# Fitting an antibody to a Treponema CheW-like protein

The surface this antibody Fv covers on its target, a CheW-like domain-containing protein from Treponema, consists largely of strands bearing valines, phenylalanines and charged residues, together with an arginine-containing loop.

Target: MLENKQTQDSYFSFKLSSVMFSLPVKYVREVFEFEKITPIPNSLAYLKGVMNVRGNVVSIADFRMLFGFECSDDLKGTQIIIMEIPRAGGEKPFPLGIIADSVDVVSPLNLISAESKAYGITEDKAKFVSAVARRDDEFILVLNPEKILEFIESDVSRAVDLLALGRQI

Starting antibody: VH: QVQLVQSGAEVQKPGASVKVSCKASGYTFTDYLMNWVRQATGQGLEWMGWMNPENGGTGYAQKFQGRVTLTRNTSISTAYMELTSLRSEDTAVYYCATPDEDYYFFGFLFAYWGQGTLVTVSS VL: DIQLTQSPSSLSASVGDSVTITCRASQGFSFLSAWYQQRPGKVPEVLIYAGELRYSGVPSRFSGSGSGTDFTLTISSLQPEDVATYYCQKSYNSVVTFGQGTRLEIK

Numbering is sequential along each chain; residues labelled heavy or light belong to the antibody. Each round is compared with the reference, the best design so far. All structures and outcomes here are computed predictions, and real binding may differ.

## Round 1

Changing heavy Gly107 to Arg is expected to hurt greatly. This CDR-H3 glycine only grazes target Arg29, and with arginine the antibody cannot be placed reliably. Crowding or charge repulsion may be responsible.

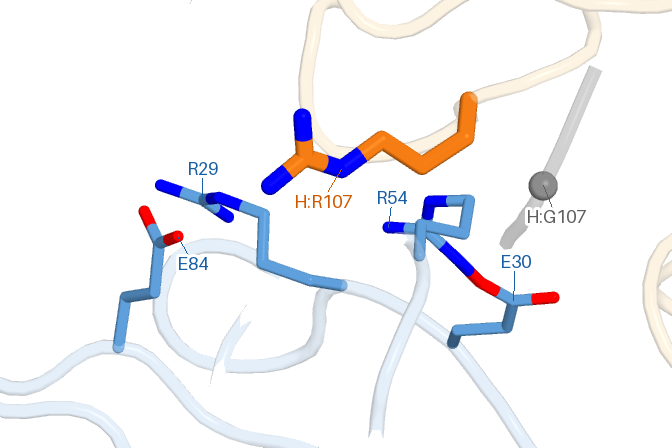
Heavy Gly107 to Arg, overlaid on the earlier pose near target Arg29 and Arg54, with the old residue gray, the new orange and the target blue. Dashes in these pictures mark polar contacts in a single prediction; some don't hold up in repeat predictions, and the text doesn't count them.

## Round 2

Light Phe31 to Trp is computed to be strongly unfavorable. In CDR-L1, the phenylalanine nestles against target Phe12, Val31, Val103, Asp104 and Val106. Tryptophan yields no dependable complex, suggesting that its larger ring does not fit this mostly hydrophobic patch.

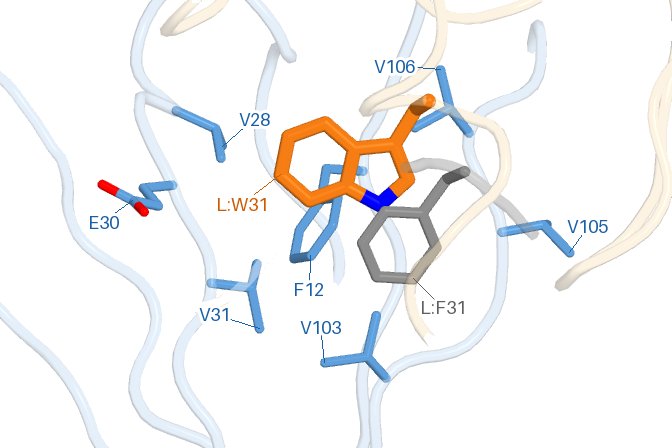
Light Phe31 to Trp among target Phe12, Val31, Val103 and Val106.

## Round 3

The substitution of heavy Asn55 to Thr is expected to hurt. This CDR-H2 asparagine hydrogen-bonds to target Asn56 and the backbone of Arg54 and Gly55. Threonine keeps only the packing against target Gly55, probably because it lacks the amide's reach. Light Tyr92 also loses its hydrogen bond to target Glu33.

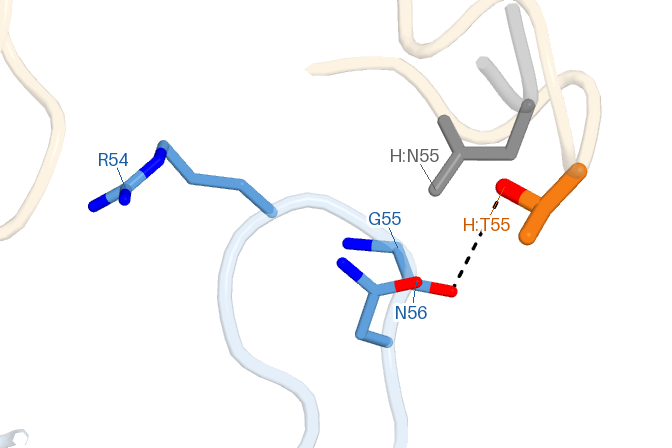
Heavy Asn55 to Thr beside target Arg54, Gly55 and Asn56.

## Round 4

Heavy Leu33 to Phe is computed to be very unfavorable. The CDR-H1 leucine rests against target Arg54, whereas the variant has no reliable placement. A rigid ring may be too bulky here.

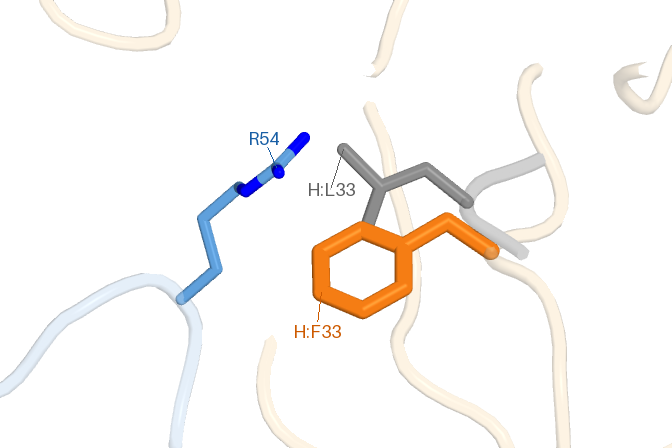
Heavy Leu33 to Phe next to target Arg54.

## Round 5

Together, heavy Asp102 to Glu and heavy Gly107 to Phe are expected to hurt. Within CDR-H3, position 102 loses its packing against target Lys5, while the new phenylalanine lies against target Arg29 and Arg54. Added contact does not guarantee improvement, though either substitution could be at fault.

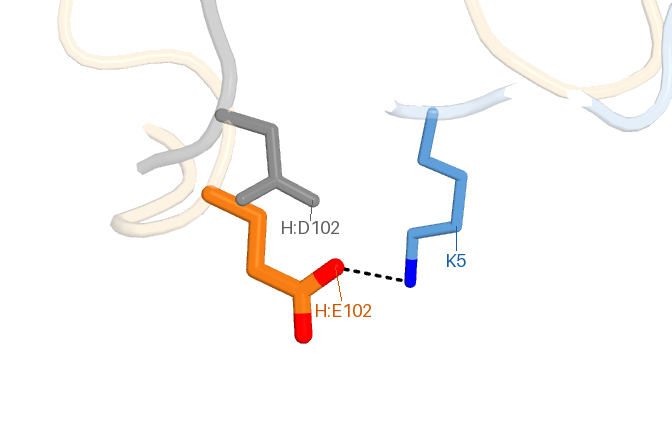
Heavy Asp102 to Glu with target Lys5.

## Round 6

Heavy Phe106 to Tyr is computed to be about neutral, so the reference stands. The more polar CDR-H3 ring still meets target Val25 but leaves Val28 and Val106. Nearby, heavy Phe105 trades target Val25 for Glu84, and heavy Tyr104 loses target Arg29. The loop apparently tolerates some rearrangement.

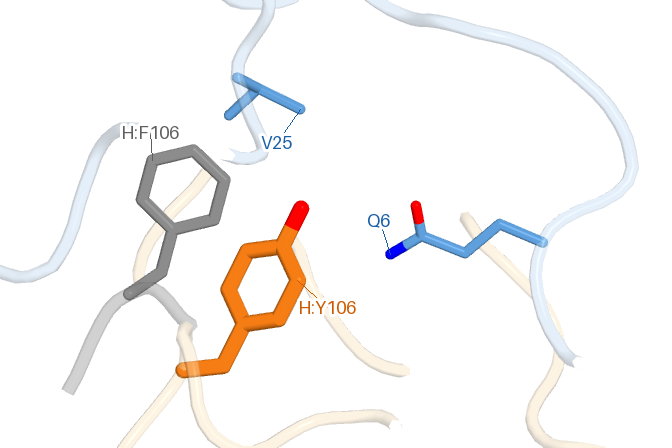
Heavy Phe106 to Tyr near target Gln6 and Val25, with the old antibody overlaid on the new pose.

## Round 7

Pairing heavy Phe106 to Leu with light Phe31 to Leu is computed to be unfavorable. Heavy Leu106 retains only target Val25, and light Leu31 only target Phe12 and Val106. Leucines probably cover this surface less fully than rings, but their separate effects are unknown.

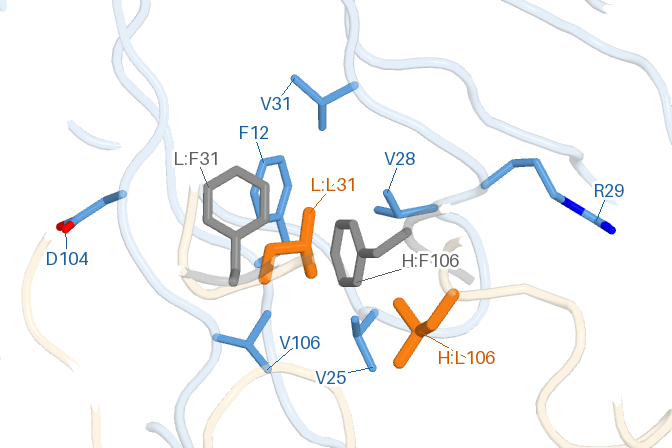
Light Phe31 to Leu and heavy Phe106 to Leu around target Phe12, Val25 and Val106.

## Round 8

Heavy Asn55 to Thr with light Phe29 to Tyr is expected to hurt severely. In the reference, the asparagine bonds to the target's Arg54 loop, and the CDR-L1 phenylalanine touches target Val31, Gln79 and Val103. The variant cannot be positioned with confidence. Threonine alone costs less in round 3, so the added hydroxyl probably contributes.

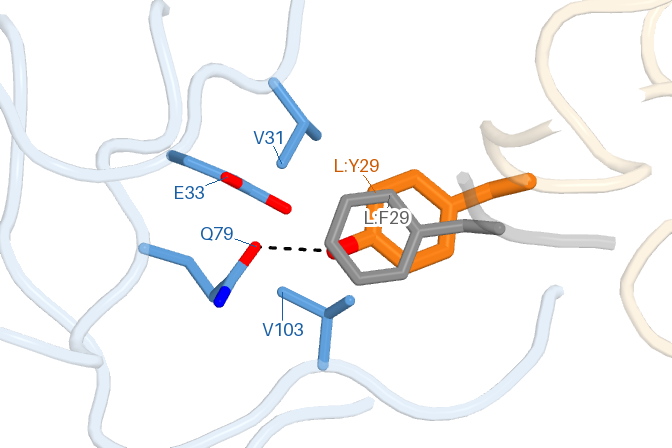
Light Phe29 to Tyr near target Val31, Glu33, Gln79 and Val103.

## Round 9

Light Leu32 to Glu is expected to help, and this design becomes the reference. Where the CDR-L1 leucine merely brushes target Val31, glutamate hydrogen-bonds to its backbone, plausibly satisfying an exposed strand amide.

Elsewhere, light Phe29 gains contact with target Glu33, and light Leu53 and Arg54 engage target Gln6. Light Tyr92 loses its bond to target Glu33, and light Asn93 its packing against target Phe32.

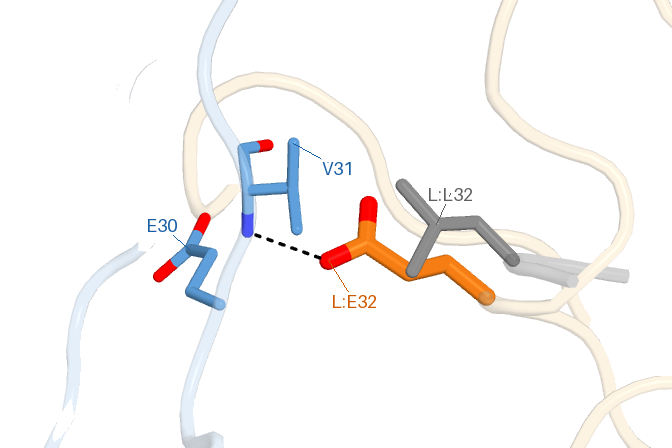
Light Leu32 to Glu beside target Glu30 and Val31.

## Round 10

Heavy Leu109 to Thr is computed to be favorable and is carried forward. Neither side chain at this CDR-H3 position touches the target consistently. Light Glu32 gains packing against target Val31, while heavy Asn55 stops packing against target Gly55. These contacts do not clearly explain the gain.

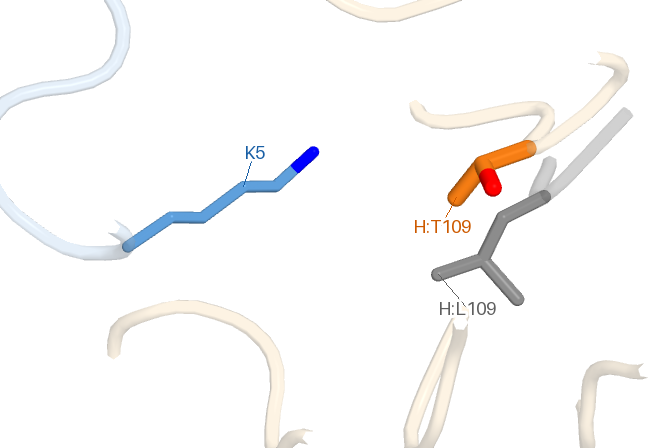
Heavy Leu109 to Thr with target Lys5.

## Round 11

Changing heavy Asn52 to Tyr is expected to hurt. The CDR-H2 asparagine hydrogen-bonds to the backbone of target Arg54, whereas tyrosine only skims that residue and target Asn56. A compact amide seems better suited to this loop. Light Leu53 gains target Ser10, but heavy Asp31 loses a salt bridge with target Lys92, and light Glu32 its packing against target Val31.

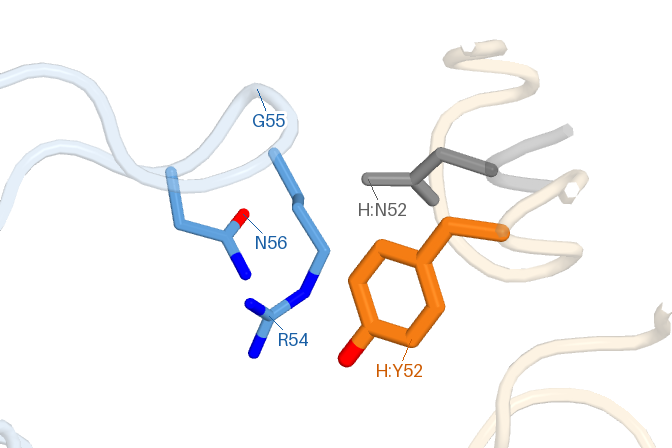
Heavy Asn52 to Tyr beside target Arg54, Gly55 and Asn56.

## Round 12

Light Glu52 to Phe is expected to make little difference and is not kept. Both residues lie against target Val106 from CDR-L2, so a more hydrophobic side chain apparently adds little. New contacts from heavy Asn52 to target Asn56 and heavy Phe106 to target Val31 bring no net benefit.

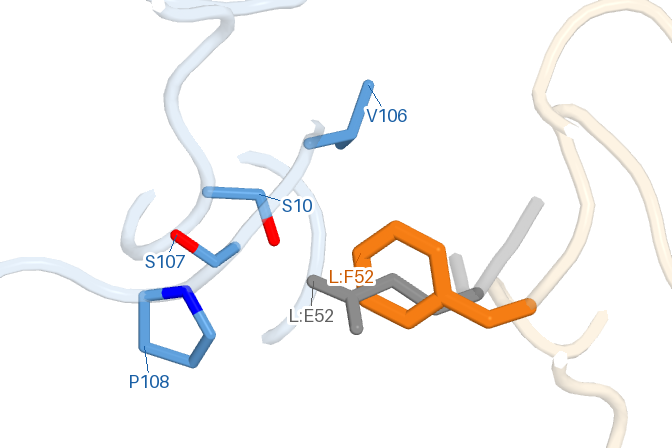
Light Glu52 to Phe near target Ser10, Val106 and Pro108.

## Round 13

The combination of heavy Phe105 to Lys and light Glu52 to Ser is computed to be strongly favorable and becomes the reference. By this stage, heavy Phe105 touches target Asn56 and bonds through its backbone to target Arg54; lysine makes no lasting contact. Light Ser52, with its small hydroxyl side chain, replaces packing against target Val106 with a hydrogen bond to that residue's backbone.

The antibody also shifts. The backbone of heavy Phe106 now bonds to target Arg54, and heavy Tyr104 packs against and bonds to target Glu30. Heavy Asp31 loses its salt bridge, and light Glu32 its packing against target Val31. The new arrangement may explain the gain, but neither substitution can be credited alone.

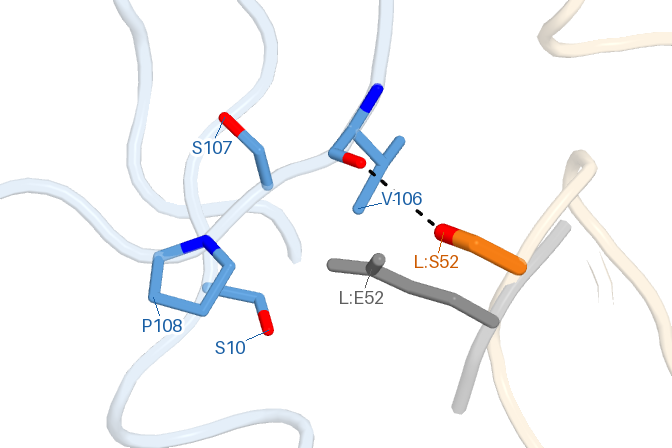
Light Glu52 to Ser near target Ser10, Val106 and Pro108.

## Round 14

Light Arg54 to Glu is computed to be roughly neutral, leaving the reference unchanged. This CDR-L2 position bonds to target Gln6 through its backbone either way, which may explain why charge reversal is tolerated. Light Ser30 loses contact with target Val105.

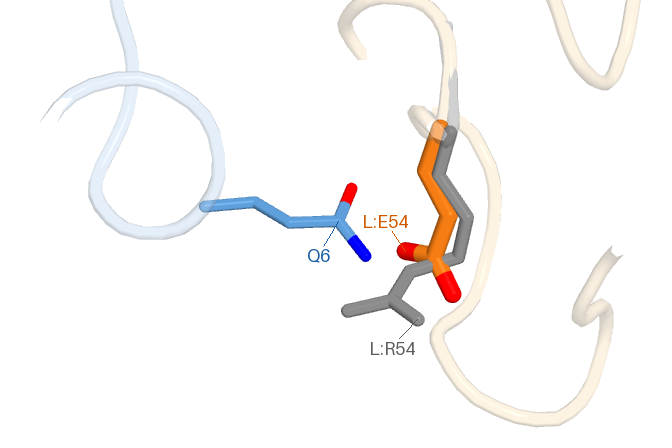
Light Arg54 to Glu beside target Gln6.

## What the target favors

The best design comes from round 13 and is predicted to be far better than the start, with a confidently modelled interface. It carries light Leu32 to Glu, light Glu52 to Ser, heavy Phe105 to Lys and heavy Leu109 to Thr.

Final antibody: VH: QVQLVQSGAEVQKPGASVKVSCKASGYTFTDYLMNWVRQATGQGLEWMGWMNPENGGTGYAQKFQGRVTLTRNTSISTAYMELTSLRSEDTAVYYCATPDEDYYKFGFTFAYWGQGTLVTVSS VL: DIQLTQSPSSLSASVGDSVTITCRASQGFSFESAWYQQRPGKVPEVLIYAGSLRYSGVPSRFSGSGSGTDFTLTISSLQPEDVATYYCQKSYNSVVTFGQGTRLEIK

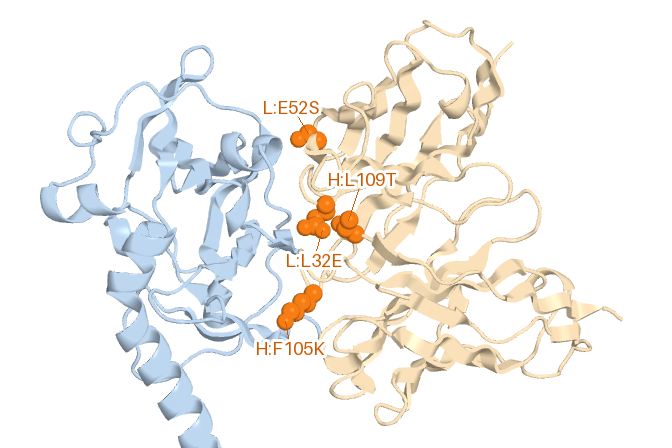
The final complex, with the target pale blue, the antibody pale orange and substituted side chains as orange spheres.

The predictions favor phenylalanines at light 29 and 31, covering the strand surface around target Val31. They also favor polar side chains that reach the target's backbone: light Glu32 at target Val31, despite the like charge of target Glu30 nearby; heavy Asn52 at target Arg54; and light Ser52, tested only alongside heavy Lys105, at target Val106. Heavy Leu33, Trp50 and Phe108 supply hydrophobic packing around target Arg54. Asparagine is preferred to threonine at heavy 55, and threonine to leucine at heavy 109.

The predictions discourage larger rings at light 31, an aromatic at heavy 33 or 52, bulky replacements for heavy Gly107, and shrinking light Phe31 and heavy Phe106 together.